The target is the cobalamin biosynthesis protein CbiX from Nitrosomonadales.

Target sequence: MASAIILFAHGARDPEWARPFHGILARLQQILPDTPVMVAYLECVQPTLADAVTQLAEEGTTSITLIPMFLARGGHLKEDLPKRLDLIRQQHPELNFNISPAIGEVDAILQNLADWVYQEHQRNKKPA

Starting nanobody, numbered sequentially along the chain: EVQLVESGGGLVQAGGSLRLSCVASGITFNNNQAAWYRQPPGNERDWVATIYRSRPYYADSVKGRFTVSRDNAKNTLYLQMNSLEPEDTATYYCWDFNAFIWGQGTLVTVSS

In silico complex, binder last:
Amino acid sequence: MASAIILFAHGARDPEWARPFHGILARLQQILPDTPVMVAYLECVQPTLADAVTQLAEEGTTSITLIPMFLARGGHLKEDLPKRLDLIRQQHPELNFNISPAIGEVDAILQNLADWVYQEHQRNKKPA
Amino acid sequence: EVQLVESGGGLVQAGGSLRLSCVASGITFNNNQAAWYRQPPGNERDWVATIYRSRPYYADSVKGRFTVSRDNAKNTLYLQMNSLEPEDTATYYCWDFNAFIWGQGTLVTVSS
């Protein structure tokens, strides 16, 4: 079974916006060197989510893990993503989709963020 | 040292063609994404085209006129620009996601 990962991100005109996803992808490549990982975008640049799914299917992927890379649940996740996924499933009925919660809804991620904030605050409390 | 070096820019009349090249050194282009961006005078840098492995993607404004390609054996990314319009005037930048770096840019000027 050929599996792949899509990191689904908002996108921006300035590619520096994508630097955190570069960091995630580099780490994933160390632990999953044979698994294709694509970053797909909601706006501004391609590939779109649909484009990325089409490309992976053309490349022989049969199972996709989709990770919505959003901290906050806004209109994009609440209303738009389910609609986009329905259309994609209709276009690719033989693909298996495993869709995670958005990263902002994952307890382990929230804990890591809180720990980092705490450490940063502690660092700033010490006099220079 | 990791570098991307663009070339092939210049002055061309509307309707003309140019081929841009971006040669990587210190890294090897691989199966990840590489892209062309452009910055028109006095404006923000805009996405033009991406190649993700072998599959190209294009901004609507250039689709059908521009072709992105990559030759990994020559460690080079290309942008073939046909049917150029004055609105295509910009500094064109090469981008590599894997190294997360920009080239220095090459200026394309399209005259009416």

All structures and effects on binding described here come from computation rather than measurement.

## Variant 1: positions 95 and 100

Trp95Ala + Phe100Glu is predicted to be deleterious relative to the starting design, the initial baseline. In the binder's CDR3, alanine loses the tryptophan's packing against target Pro15. Glu100 forms a salt bridge with target Arg27 but abandons the helical patch of Glu16, Ala18, Arg19 and His22. The new charge pair apparently cannot repay the lost aromatic packing.

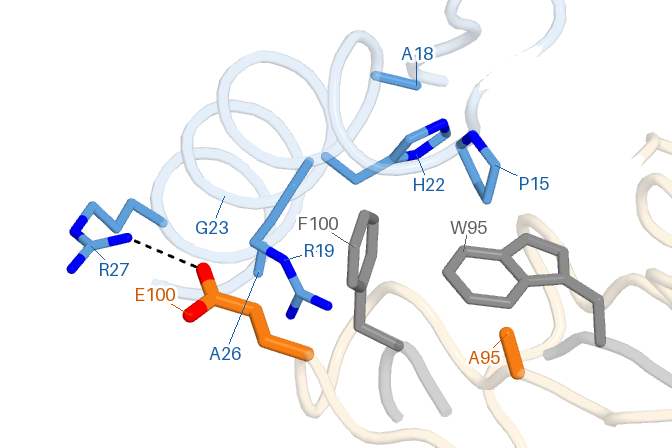
Trp95Ala + Phe100Glu near target Pro15, Arg19, His22 and Arg27, with old side chains gray, new ones orange and target residues blue. Only one of the repeated predictions is pictured each time, with dashes for its possible hydrogen bonds; the discussion ignores those that don't recur across predictions.

## Variant 2: positions 52 and 97

With Tyr52Phe + Phe97Arg, the modelled interface deteriorates sharply, and no reliable complex emerges. Binder position 52 loses the hydroxyl that could bond to the target backbone at Val37 and Val39, while a charge replaces the ring lying against target His22 and Leu25. Either edit could be responsible.

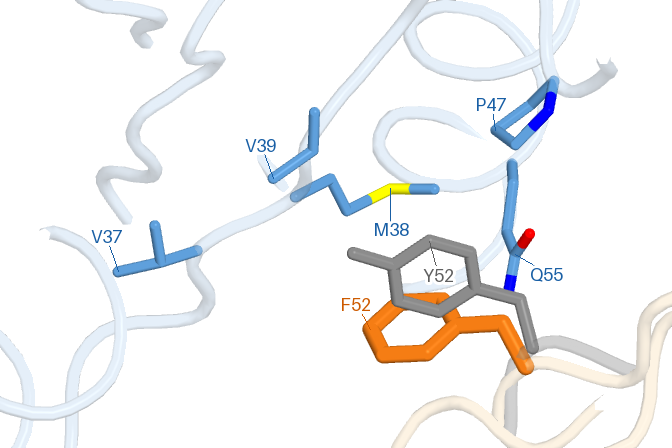
Tyr52Phe near target Val37, Met38 and Val39.

## Variant 3: positions 57 and 100

Tyr57Val + Phe100Lys is predicted to be strongly deleterious, leaving the binder's placement uncertain. Valine is probably too short to cover target Gln46, Pro47 and Asp51 as tyrosine does, and lysine may be repelled by target Arg19.

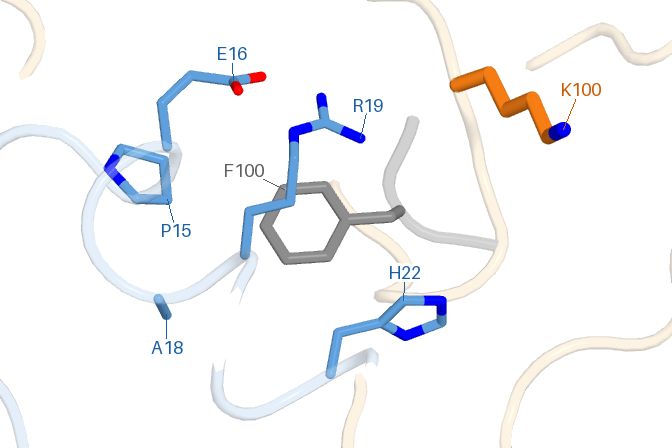
Phe100Lys, laid onto the baseline pose, near target Glu16, Arg19 and His22.

## Variant 4: positions 57 and 100

The modelled interface deteriorates with Tyr57Phe + Phe100Trp. Binder Trp100 keeps its predecessor's helical partners, but Phe57 loses the hydrogen bond to target Gln55 and, in a shifted pose, rests against Met38 and Gln55. The tyrosine hydroxyl may therefore help position CDR2, although its effect is not isolated.

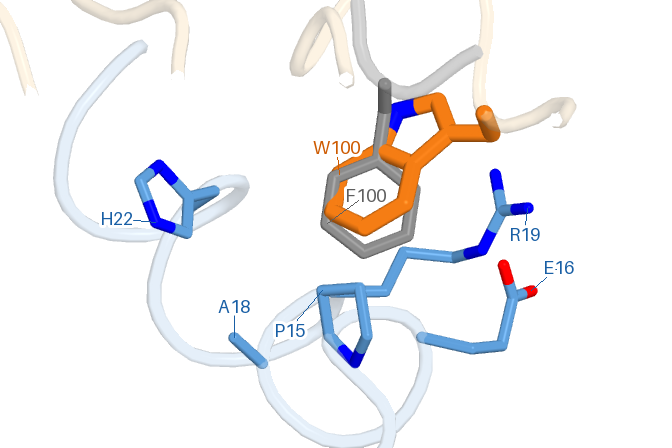
Phe100Trp near target Glu16, Ala18, Arg19 and His22.

## Variant 5: positions 53 and 97

Arg53Leu + Phe97Val is predicted to be highly deleterious, and the binder cannot be placed with confidence. Leucine cannot reproduce the arginine's salt bridge to target Glu59, and valine offers less surface to target His22 and Leu25.

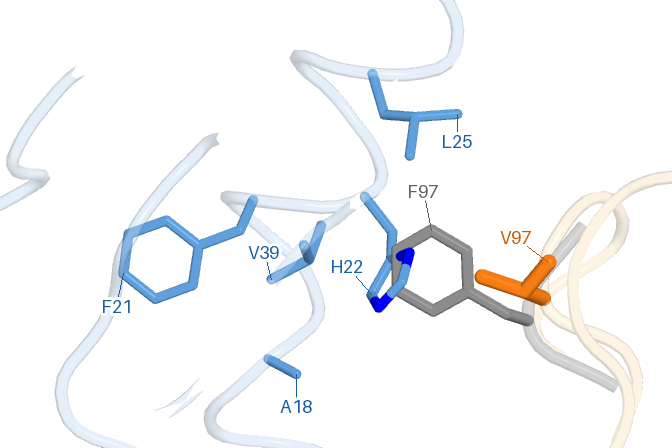
Phe97Val near target Phe21, His22 and Leu25.

## Variant 6: positions 32 and 53

Under Asn32Ser + Arg53Phe, the modelled interface deteriorates. Binder Asn32 only grazes the target, and serine makes no lasting contact. The likelier cost lies at binder position 53, where the salt bridge to target Glu59 gives way to a ring that merely brushes Val37, Met38 and Gln55.

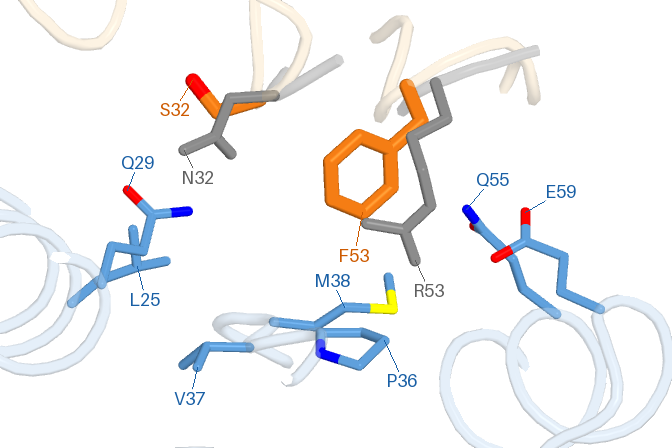
Asn32Ser + Arg53Phe near target Leu25, Gln29, Met38 and Glu59.

## Variant 7: positions 53 and 55

Arg53Met + Arg55Glu is predicted to be strongly deleterious, with no dependable binding mode. The baseline arginines pair with target Glu59 and Glu58, respectively. Removing both positive charges and adding a carboxylate plausibly turns attraction to this acidic helix into repulsion.

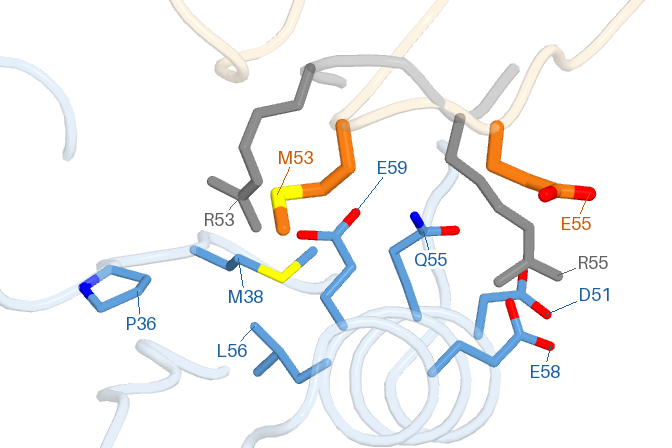
Arg53Met + Arg55Glu near target Gln55, Glu58 and Glu59.

## Variant 8: position 58

Tyr58Ile is predicted to be beneficial and enters the baseline. Both side chains only skim target Gln46, so local contacts do not explain the gain. Elsewhere, binder Trp95 gains target Glu16 as Phe100 loses it, and binder Phe97 exchanges target Leu25 for Pro15.

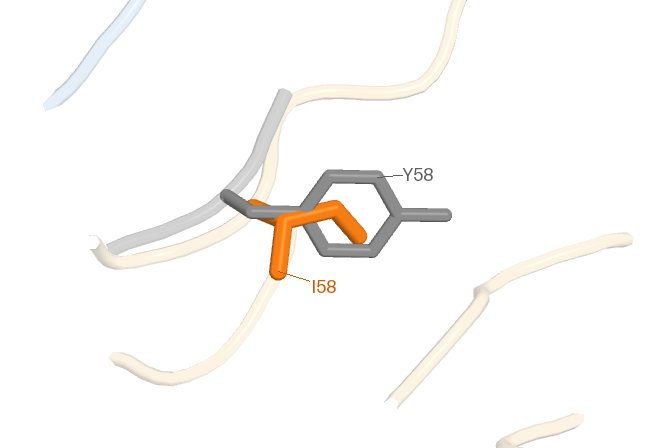
Tyr58Ile, with no target residue near enough to be drawn.

## Variant 9: positions 56 and 100

With Pro56Gly + Phe100Gly, the modelled interface improves, and both edits are carried forward. Binder position 56 has no persistent contact before or after. Gly100 gives up packing on target Ala18, Arg19 and His22, but its backbone hydrogen-bonds to Arg19. Binder Gln33 and Thr50 also gain bonds to the target backbone at Val39 and Gln46, respectively. Greater flexibility or reduced bulk may let the loops settle differently, though neither glycine can be credited alone.

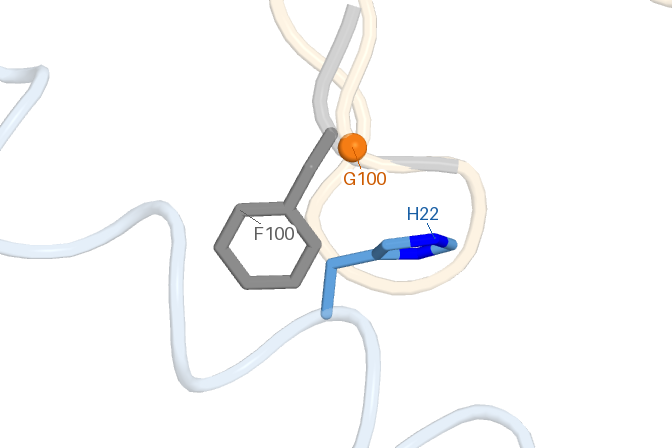
Phe100Gly near target His22, with the old binder laid onto the new pose.

## Variant 10: position 55

The modelled interface deteriorates sharply with Arg55Ser. Serine hydrogen-bonds to target Gln55 but forfeits the salt bridge to Glu58, and binder Gln33 and Thr50 lose their bonds to the target backbone. This lone edit suggests that arginine's reach and charge help hold the wider interface in register.

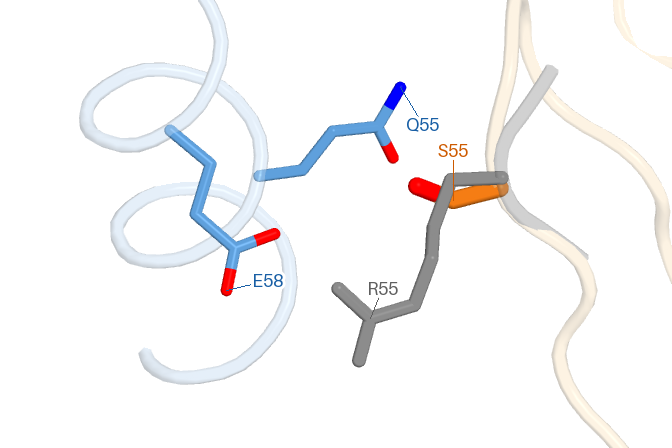
Arg55Ser near target Gln55 and Glu58.

## Variant 11: positions 52 and 100

Tyr52Pro + Gly100Leu is predicted to be deleterious. Proline retains contact with target Met38 and Gln55 but loses the bond to the Val37 backbone, while binder Leu100 replaces the hydrogen bond to target Arg19 with packing. The pose shifts, perhaps because both edits restrict loop geometry.

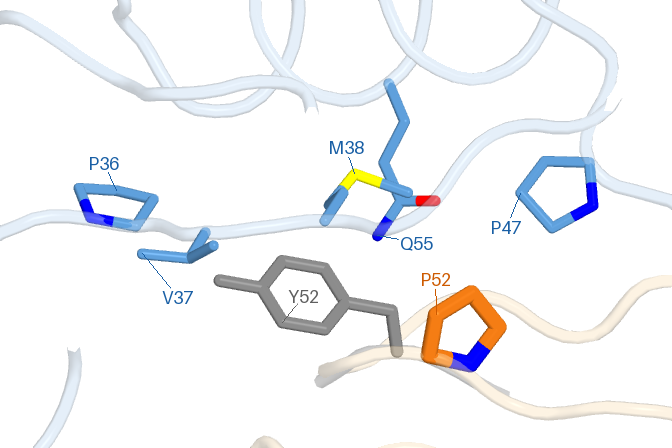
Tyr52Pro near target Val37, Met38, Pro47 and Gln55.

## Variant 12: positions 34 and 97

Ala34Leu + Phe97Leu improves the modelled interface, and the pair joins the baseline. Binder Leu97 keeps the ring's contacts with target Leu25 and Val39 and adds Ala18, while binder Asn98 now reaches Leu25. Leucine may fit this hydrophobic patch more closely. Binder position 34 makes no stable target contact in either form, but could contribute indirectly.

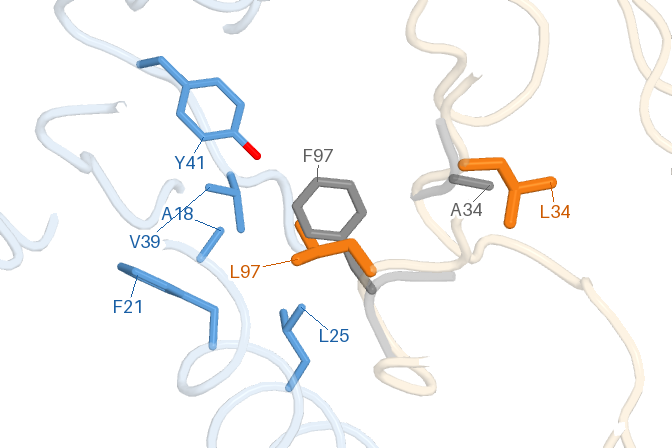
Ala34Leu + Phe97Leu with target Ala18, Leu25 and Val39.

## Variant 13: positions 99 and 100

Ala99Thr + Gly100Asn is predicted to be neutral, so the baseline stands. Binder position 99 remains at the fringe of target His22. Asn100 trades the backbone bond to target Arg19 for packing against Arg19 and His22, seemingly an even exchange.

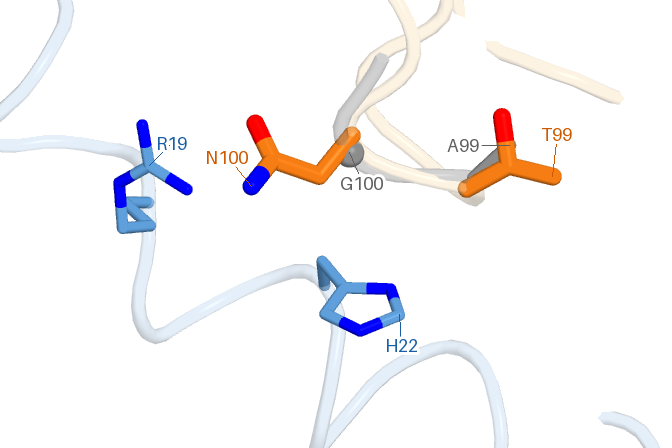
Ala99Thr + Gly100Asn near target Arg19 and His22.

## Variant 14: positions 52 and 57

With Tyr52Trp + Tyr57Leu, the modelled interface deteriorates severely. Both replacements still pack against the target, but the tyrosines' hydrogen bonds to target Val37, Asp51 and Gln55 disappear, as does the salt bridge from binder Asp46 to target Arg13. Hydrophobic contact alone appears a poor substitute for this polar network.

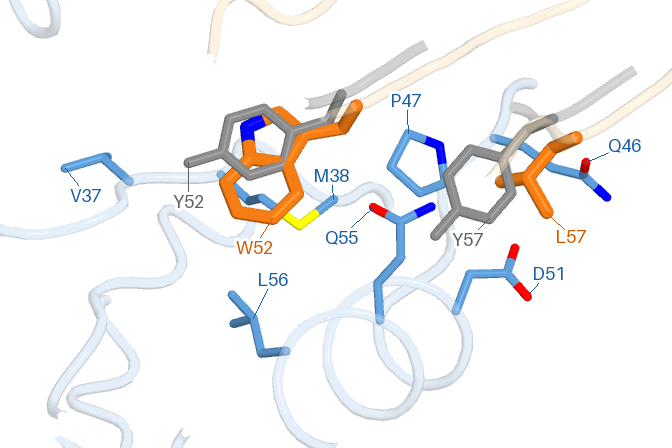
Tyr52Trp + Tyr57Leu near target Met38, Pro47, Asp51 and Gln55.

## Variant 15: positions 52 and 58

Tyr52Val + Ile58Tyr leaves the modelled interface about as favorable as before and is not retained. Valine loses the bond to target Val37 but packs against Met38 and Pro47 and keeps its own backbone bond to Gln55. Tyrosine thus seems dispensable at binder position 52, although the reversion at 58, still marginal to target Gln46, complicates the comparison.

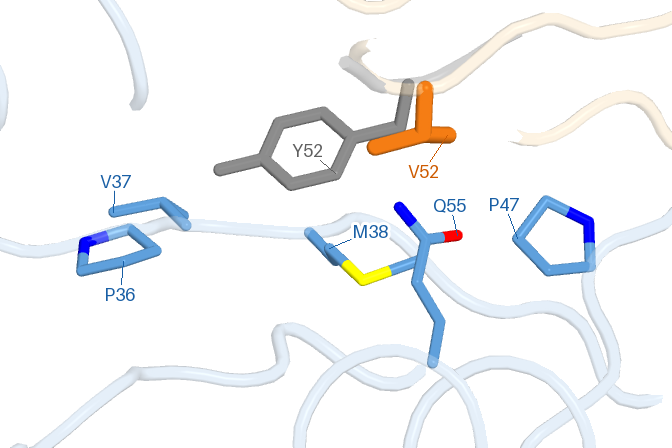
Tyr52Val near target Val37, Met38, Pro47 and Gln55.

## Variant 16: position 100

Gly100Asn alone is predicted to be neutral, and glycine stays. Asparagine lies against target His22 in place of the backbone bond to Arg19. Binder Trp95 moves from target Arg19 to Pro15, and binder Trp102 loses its bond to target Glu16. This region seems to allow alternative arrangements of similar merit.

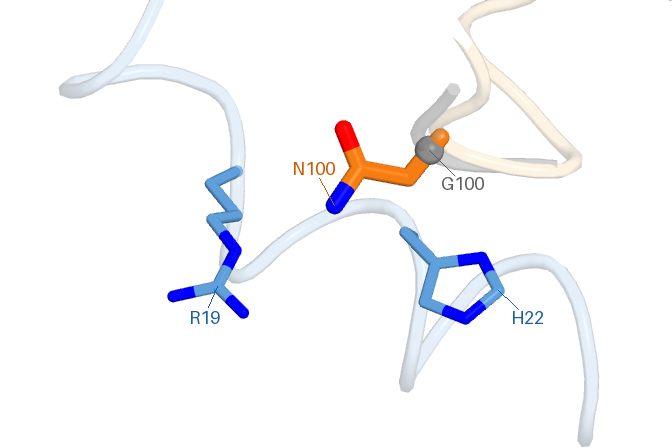
Gly100Asn near target Arg19 and His22.

## What the predictions favor

The best design overall is variant 12, which carries Ala34Leu + Pro56Gly + Tyr58Ile + Phe97Leu + Phe100Gly. Its interface is confidently modelled and predicted to be far better than that of the starting nanobody.

Final sequence: EVQLVESGGGLVQAGGSLRLSCVASGITFNNNQLAWYRQPPGNERDWVATIYRSRGYIADSVKGRFTVSRDNAKNTLYLQMNSLEPEDTATYYCWDLNAGIWGQGTLVTVSS

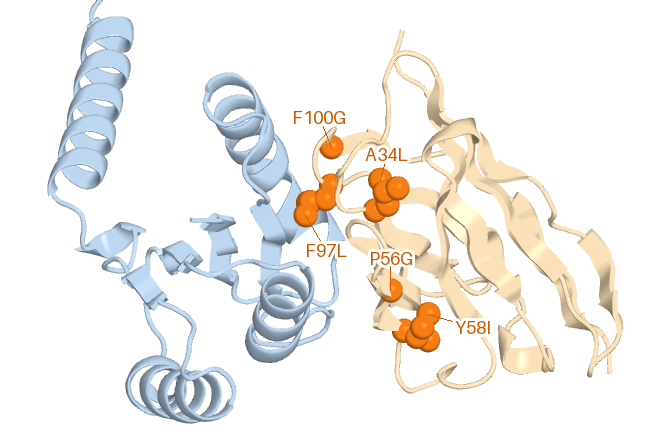
The final complex, with the target pale blue, the binder pale orange and side chains that differ from the start as orange spheres.

The predictions favor a binder whose CDR2 presents arginines at 53 and 55 to target Glu59 and Glu58, with the clearest evidence for Arg55. They also favor tyrosine at binder position 57, combining packing on the target's Gln46–Pro47 loop with hydrogen bonds to Asp51 and Gln55. Binder position 52 accepts tyrosine or, in the context tried, valine, both of which cover target Met38 and preserve the backbone bond to Gln55.

In CDR3, the preference is for a hydrophobic residue such as leucine at 97, facing target Ala18, Leu25 and Val39, and for glycine or asparagine at 100, where an aromatic ring appears unnecessary. Binder Gln33 and Thr50 bond to the target backbone, while framework Tyr37, Asp46, Trp47 and Trp102 complete the interface, though none of these is tested by an edit.

The models argue against neutralizing or reversing the CDR2 charges and against trading that loop's hydrogen bonds for hydrophobic bulk. Charged residues at binder positions 97 or 100 and truncation of Trp95 also appear unfavorable, although that evidence comes only from paired edits.